# Side-chain swaps in a minibinder against CsoR

The target was the bacterial copper-sensing transcriptional repressor CsoR.

Target sequence: MAEHHRRVANRLKTARGHLDGIIRMVEREAYCPDVMKQLSAVQGTLERTSREVLRHHLETCVAKAMREGRTEEIVDELMETLKYDKVVFRPPPTTDDAADGDE

Starting minibinder: DEILPYKYIGKEDPFRAFIRMIVSTLKKAMKNGLSLKKTASFIVDNLGFKDGVVEIKEDYEDEETRKIFKIAKKAAEKNGFKFVEIIKVN

Here is the predicted structure of the unmutated complex.
């Protein structure tokens, strides 16, 4: 398994364990704002994971296709890949407003 | 660090134009021998897209990233995006 794939899988396993914790919080009738805070943290982990997957794809498959002169093909591929998940391209916060979702 | 907004002014799908901008940035950076890793990271971390507006986060962290930032601005202009004056907010 390539190093990139191991990193992505590990981040997903972390998110899975976090979700398991949130399920237990809900089952114990935890205070709803505390649950919402934890959900927001998991969403942040998934967003960072999606960015890593896209970054790797640009470095490898997209760059290779472009070296081979398949520019229009890769535009079509990226349209299909990203039409369901545009969250990767949310405007980043300023340095002063950077949010840390880890608690 | 500034975020520079560029609004799509063409007649096609703004999102497709944004995808072309991404590809143009990567292509030009490769032609200039710039790091693929840094260019991919810049694309993912410094570009935003919403409602036909591309936002490019200013980034002068190092000389190579500065070159990638300039390439991204030119790619936006070449793909139908025009710089919008930033309305100052207190």
């Amino acid at each position: 398994m390539a190093e990139h794939h191991r990193r992505v899988a590990n981040r997903l396993k972390t998110a899975r364990g976090h979700l398991d914790g949130i399920i237990r919080m809900v089952e114990r009738e935890a205070y709803c704002p505390d649950v919402m805070k934890q959900l927001s943290a998991v969403q942040g982990t998934l967003e960072r994971t999606s960015r890593e997957v896209l970054r790797h794809h640009l470095e490898t498959c997209v760059a290779k296709a472009m070296r081979e002169g398949r520019t229009e093909e890769i535009v079509d591929e990226l349209m299909e890949t990203l039409k369901y998940d545009k969250v990767v391209f949310r405007p980043p916060p300023t340095t002063d407003d950077a949010a840390d979702g880890d608690e | 660090d500034e975020i520079l907004p560029y609004k799509y002014i063409g007649k096609e799908d703004p999102f497709r134009a944004f995808i072309r901008m991404i590809v143009s940035t990567l292509k030009k950076a490769m032609k200039n021998g710039l790091s693929l890793k840094k260019t991919a990271s810049f694309i993912v971390d410094n570009l935003g897209f919403k409602d036909g507006v591309v936002e490019i986060k200013e980034d002068y962290e190092d000389e190579e990233t500065r070159k990638i930032f300039k390439i991204a601005k030119k790619a936006a202009e070449k793909n139908g995006f025009k710089f919008v004056e930033i309305i100052k907010v207190n």

The structures and binding effects described here may be plausible, but all were computed rather than measured.

## Helix 2 and the strand beside it

The first candidate combined Lys37Arg and Phe42Tyr in binder helix 2. Lys37 had rested against target Glu59, while Phe42 had no steady partner. Predicted affinity hardly moved, and the starting design remained the current lead. Arg37 formed a salt bridge with Glu59 but also approached target Arg55, so attraction and repulsion may have cancelled. Tyr42 found no partner either.

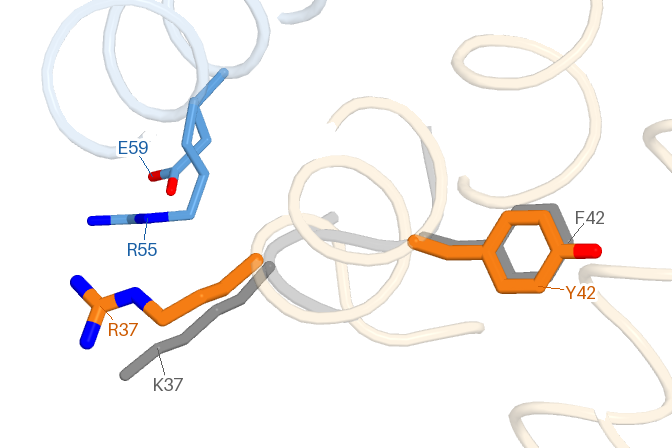
Lys37Arg and Phe42Tyr with target Arg55 and Glu59, showing old side chains in gray, new ones in orange and target residues in blue. Each close-up shows one of several predicted models, with close polar atoms joined by dashes; the text goes by what most predictions agree on, which may be fewer bonds.

Leu47Tyr and Gly48Ala changed strand 2, where both residues had grazed target Phe89, and Gly48 also Arg90. The calculation was indifferent, and neither swap was kept. Ala48 met Arg90, but Tyr47 only skimmed the target's loop, probably burying little of its ring.

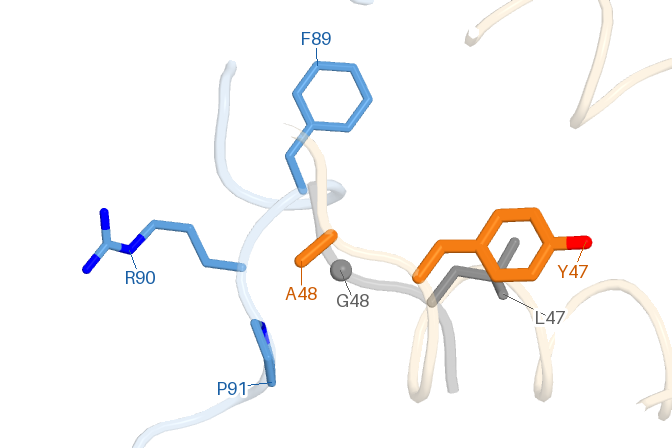
Gly48Ala and Leu47Tyr beside target Phe89, Arg90 and Pro91.

Next came Arg16Lys and Val44Phe. Arg16 had paired with target Asp76 and touched Met79; Val44 had lain against target Arg51, Leu54 and Arg55. This candidate was disfavored by the calculation. Lys16 kept the salt bridge, while Phe44 left Arg51 and reached target Leu58, Val88 and Phe89. Contacts elsewhere disappeared, hinting that the ring displaced the binder, though either swap could have been responsible.

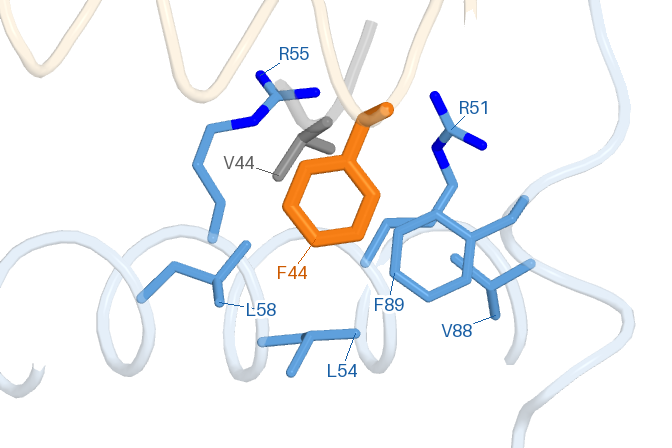
Val44Phe among target Arg51, Leu54, Arg55, Leu58 and Phe89.

## The start of helix 1

Phe15Leu was paired with Lys37Arg. Phe15 had contacted target Met79, Leu82 and Lys86, and Lys37 target Glu59. Predicted affinity rose, and both swaps entered the current lead. Leu15 settled against target Met79 and Lys83, Arg37 bridged to Glu59, and binder Ser41 and Asp45 gained polar contacts with target Arg55. Since Lys37Arg had appeared in a neutral candidate, a better fit of the smaller leucine seemed the likelier cause, although it was never tested alone.

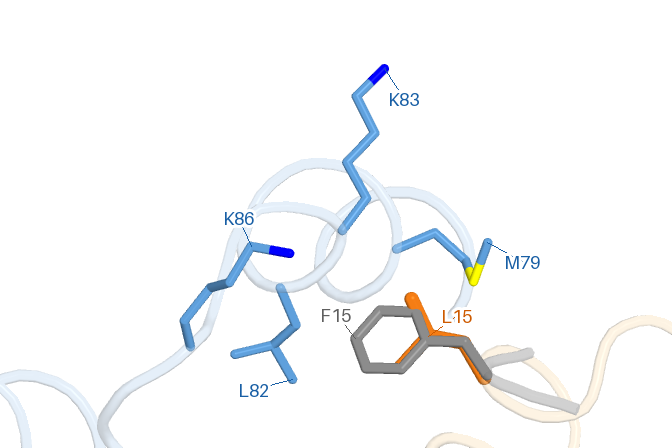
Phe15Leu with target Met79, Leu82, Lys83 and Lys86.

Ile19Tyr and Glu55Phe followed. Ile19 had nestled among target Val75, Leu78, Met79 and Leu82, and binder Glu55 had touched target Pro91. The pair was expected to hurt and was dropped. Phe55 added target Pro92, but Tyr19 lost Val75. A long ring with a polar tip may fit this aliphatic patch poorly.

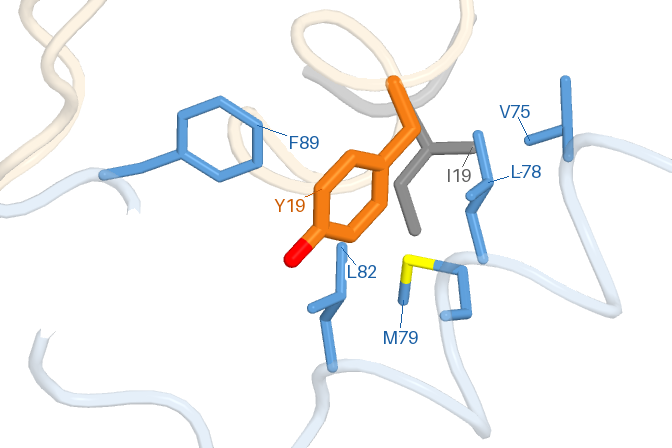
Ile19Tyr facing target Val75, Leu78, Met79 and Leu82.

Another candidate carried Arg16Val and Ser41Lys. Arg16 had engaged target Val75, Asp76 and Met79, while Ser41 had hydrogen-bonded to target Arg55. Predicted affinity fell. Val16 retained only Met79, and Lys41 scarcely reached Arg55, which also lost its bridge to binder Asp45. Lost polar pairing at either site could explain the decline.

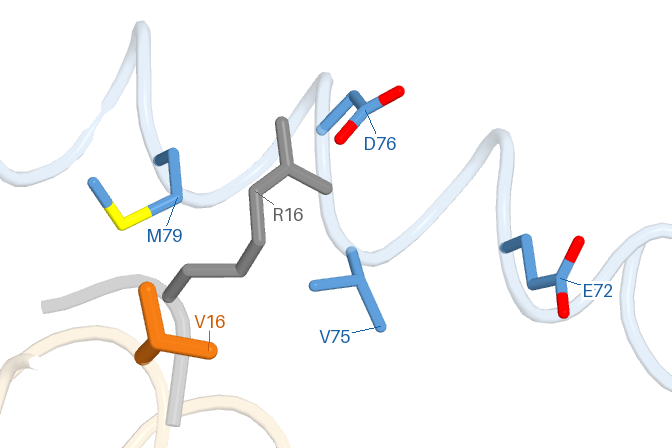
Arg16Val near target Glu72, Val75, Asp76 and Met79.

## Around the target's C-terminal loop

Arg37Lys and Glu55Lys altered the binder's partners for target Glu59 and Pro91, respectively. Computed binding was essentially unchanged, so the current lead stood. Lys37 gave up the salt bridge and Lys55 still leaned on Pro91, suggesting that neither the bridge nor the charge at binder position 55 mattered much.

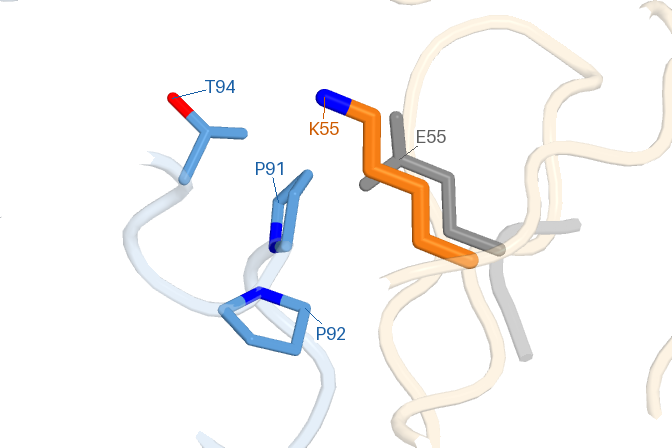
Glu55Lys alongside target Pro91, Pro92 and Thr94.

Ile43Phe came with Lys50Thr. Ile43 had touched both target Leu58 and Phe89, whereas Lys50 had no lasting contact. The combination was computed to be unfavorable. Phe43 lost Leu58 and only brushed Phe89, and Thr50 made little contact with the loop. Isoleucine's compact shape may suit the space between the target's helix and loop better than a flat ring.

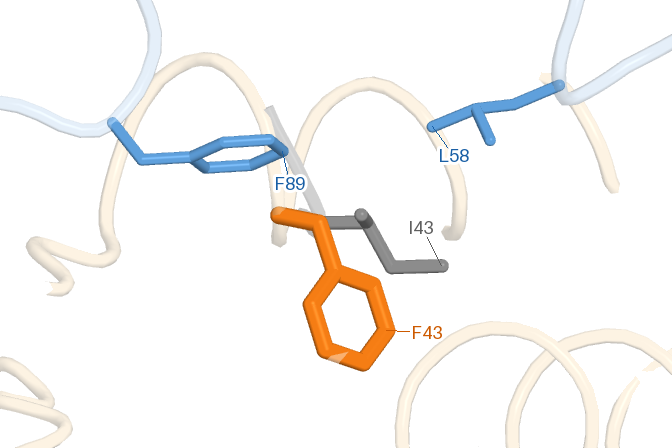
Ile43Phe with target Leu58 and Phe89.

Ser41Lys returned, now with Phe49Tyr. Ser41 had bonded to target Arg55, and Phe49 had shared a backbone hydrogen bond with target Phe89. Predicted affinity stayed level, and the swaps were not adopted. Tyr49 preserved that bond, which needs no particular side chain. The polar contacts with Arg55 vanished again, so Arg16Val became the likelier cause of the earlier decline.

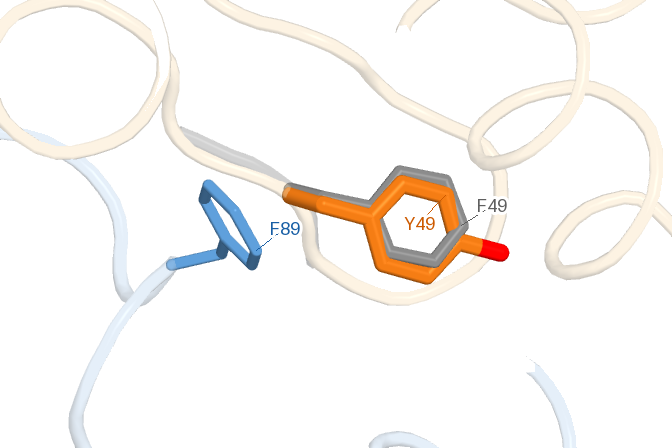
Phe49Tyr next to target Phe89.

## Where the helices meet

Val23Leu and Glu55Tyr replaced residues that had touched target Met66 and Pro91, respectively. The calculation favored this candidate, which became the current lead. Leu23 kept Met66 and reached target Ile74, plausibly filling a hydrophobic gap. Tyr55 stayed on Pro91, where an aromatic ring can stack, and binder Ile3 and Leu15 picked up target Pro92 and Leu82. Either swap, or both, may have contributed.

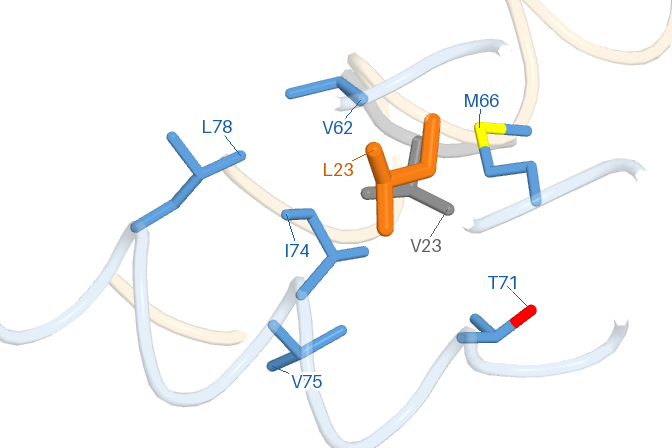
Val23Leu amid target Val62, Met66, Ile74 and Val75.

Arg16Met and Ile19Leu were tried together. Both old residues had touched target Val75 and Met79, with Arg16 also bridging to Asp76 and Ile19 reaching Leu78 and Leu82. The result was expected to be a weaker binder. Met16 kept the nonpolar contacts without the salt bridge, and Leu19 lost Val75, as tyrosine had. Both charge and shape may have counted.

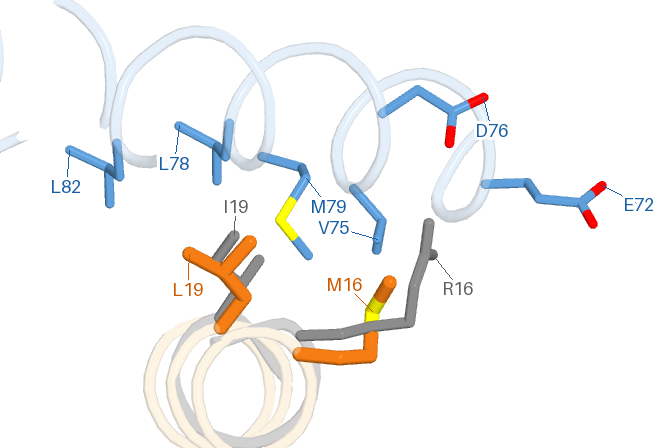
Ile19Leu and Arg16Met opposite target Val75, Asp76, Leu78 and Met79.

In the next candidate, Val44Pro accompanied Lys50Asp. Val44 had contacted target Arg51, Leu54, Arg55 and Val88, and Lys50 by now touched target Pro91. The pair was computed to be neutral and was left behind. Pro44 held only Arg51, including a backbone hydrogen bond, and Asp50 stayed on Pro91. New packing by binder Ala40 and Ser41 may have compensated.

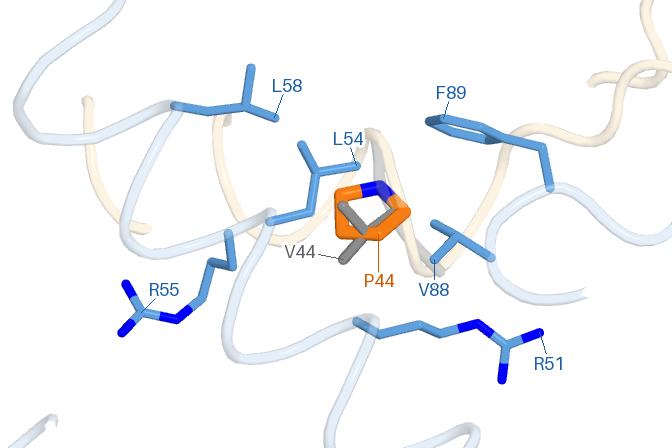
Val44Pro with target Arg51, Leu54, Arg55 and Val88.

Leu23Val and Ile43Trp changed two hydrophobic sites: Leu23 had lain on target Met66 and Ile74, and Ile43 on target Leu58 and Phe89. Predicted affinity fell sharply. Val23 no longer reached Ile74, and Trp43 lost Phe89. One side chain was probably too short and the other too bulky, but their shares could not be separated.

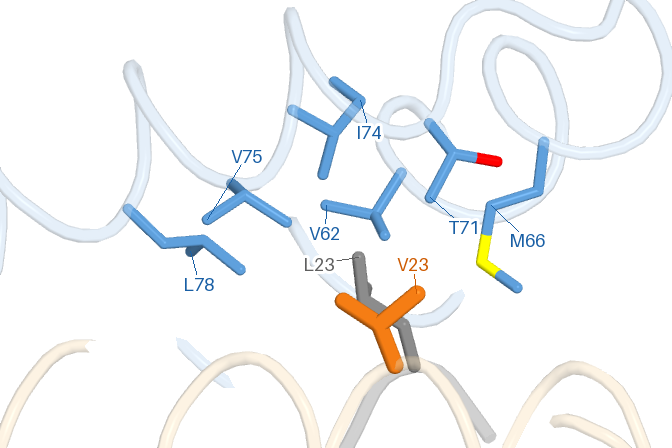
Leu23Val near target Met66, Ile74 and Val75.

Ile43Lys was combined with Phe49Gln. Ile43 had sat against target Leu58 and Phe89, and the backbone of Phe49 had bonded to Phe89. The calculation strongly disfavored the pair. It yielded no reliable bound arrangement, so contacts could not explain the result. Burying a charge at position 43 would plausibly be costly, and losing the ring at 49 might have unsettled the binder's fold.

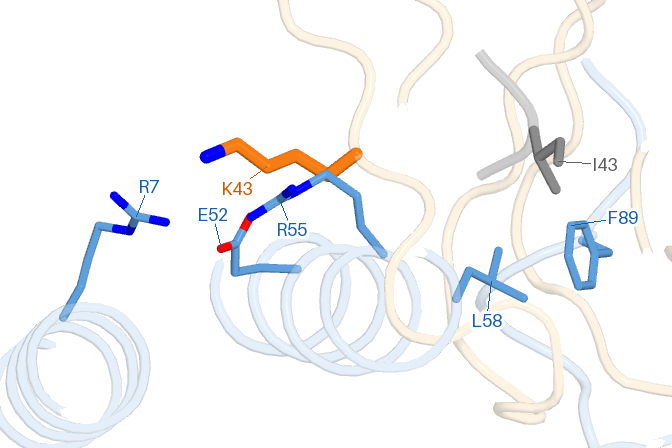
Ile43Lys, overlaid on the current lead's pose, with target Arg55, Leu58 and Phe89.

Arg16Leu and Ala40His came next. Arg16 had contacted target Val75, Asp76 and Met79, and Ala40 had sat against target Arg55. These swaps were expected to hurt badly. Again the binder could not be placed with confidence. Leucine cannot form the Asp76 salt bridge and histidine may have crowded helix 2 against the target, but both explanations remained conjecture.

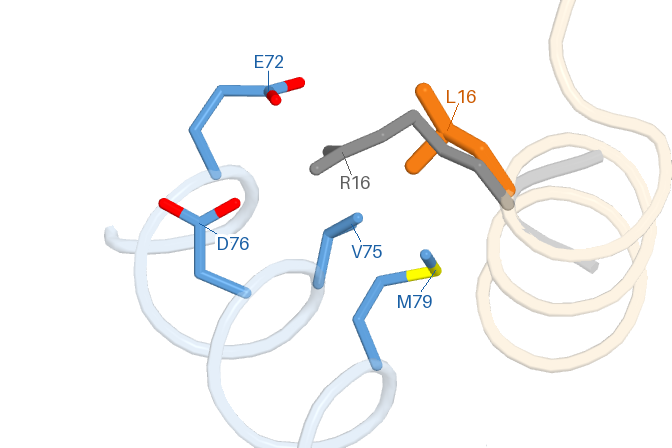
Arg16Leu, superimposed on the current lead's pose, with target Val75, Asp76 and Met79.

## The surface around target Leu58 and Met66

Ile3Ala and Leu26His were then introduced. Ile3 had touched target Pro92, and Leu26 target Leu58 and Met66. Predicted affinity dropped. Ala3 still reached Pro92, while His26 kept Met66 and traded packing against Leu58 for a hydrogen bond to its backbone. Binder Leu36 lost target Glu59 and Ala63. The new bond perhaps failed to repay the burial of a polar ring.

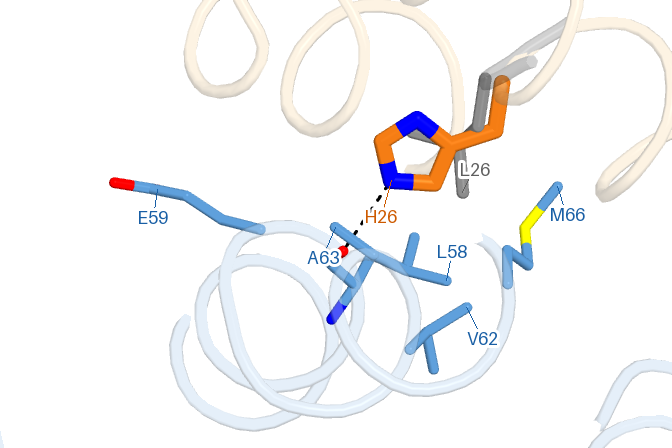
Leu26His among target Leu58, Val62, Ala63 and Met66.

Leu15Ile went in with Leu23Ala. Leu15 had covered target Met79, Leu82 and Lys83, and Leu23 target Met66 and Ile74. This candidate was computed to be unfavorable. Ile15 retained only Met79 and Ala23 only Met66, consistent with leucine's reach being useful at both positions.

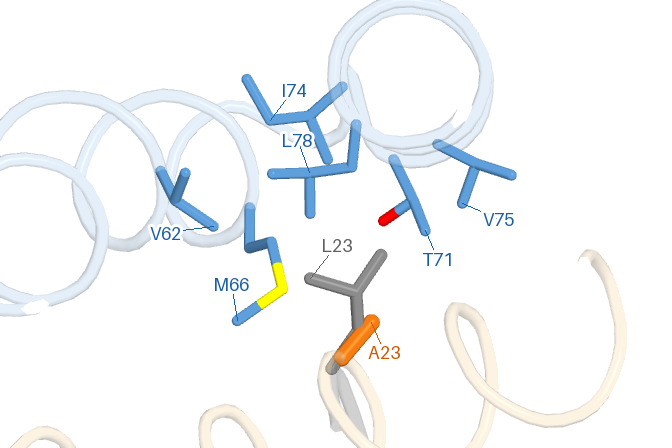
Leu23Ala facing target Met66, Ile74 and Val75.

Arg16Trp and Leu36Tyr placed aromatic rings where Arg16 had met target Val75, Asp76 and Met79, and Leu36 target Glu59 and Ala63. A much weaker binder was predicted. Tyr36 kept the same partners, but Trp16 held only Met79, and binder Arg20 lost its bridge to target Glu72. The missing salt bridges offered a likely explanation, without clearing Tyr36.

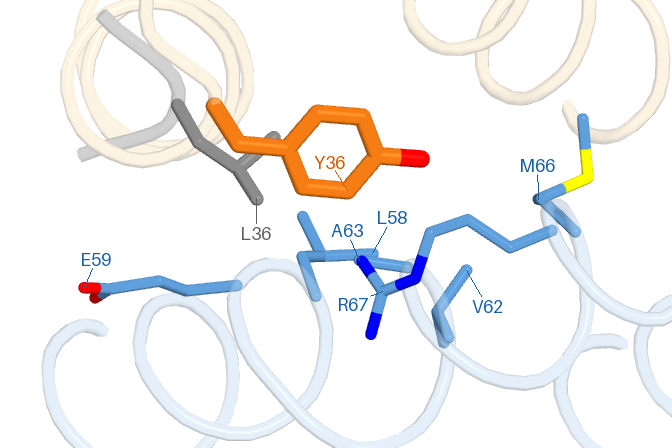
Leu36Tyr beside target Glu59, Val62 and Ala63.

Leu26Lys was paired with Ser41Ala. Leu26 had rested on target Leu58 and Met66, while Ser41 now only grazed target Arg55. The pair was computed to be highly unfavorable. Ala41 remained marginal, but Lys26 bonded to the Leu58 backbone and touched target Leu58, Val62, Ala63 and Met66, as binder Leu36 again lost its partners. Despite those added contacts, stripping water from a charged side chain probably cost too much.

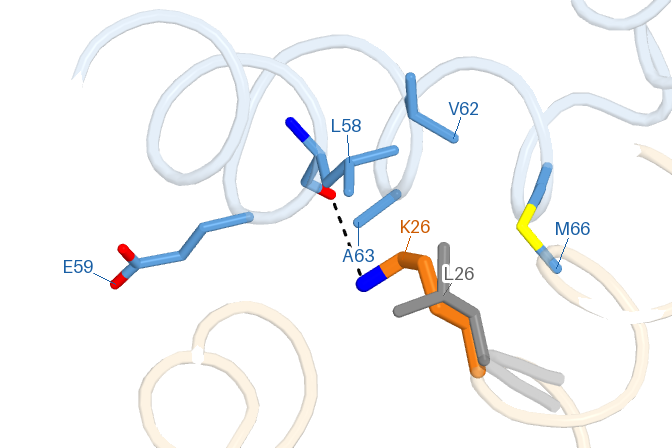
Leu26Lys surrounded by target Leu58, Val62, Ala63 and Met66.

## The whole interface

The best design overall was the candidate that added Val23Leu and Glu55Tyr to Phe15Leu and Lys37Arg. It was expected to be a far stronger binder than the starting design, and its interface was modelled with confidence.

Final sequence: DEILPYKYIGKEDPLRAFIRMILSTLKKAMKNGLSLRKTASFIVDNLGFKDGVVYIKEDYEDEETRKIFKIAKKAAEKNGFKFVEIIKVN

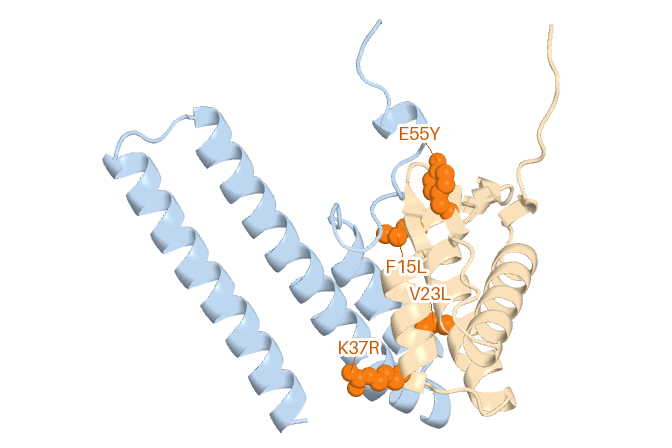
The final complex, with the target in pale blue, the binder in pale orange and the side chains changed from the start as orange spheres.

The predictions favored well-fitted aliphatic side chains against CsoR's helices: binder Leu15 and Ile19 around target Met79 and Leu82, Leu23 reaching target Ile74, Leu26 on target Leu58 and Met66, and Ile43 between target Leu58 and Phe89. They also favored keeping binder Arg16 opposite target Asp76. The best design further retained the Arg20 salt bridge to target Glu72 and the backbone bond from position 49 to target Phe89.

Binder positions 37, 41, 50 and 55 appeared more tolerant. Because swaps came in pairs, single-position preferences remained inferences, but the predictions argued against polar or charged residues at 26, rings or a charge at 43, shortening 23, reshaping 19 and removing the positive charge at 16.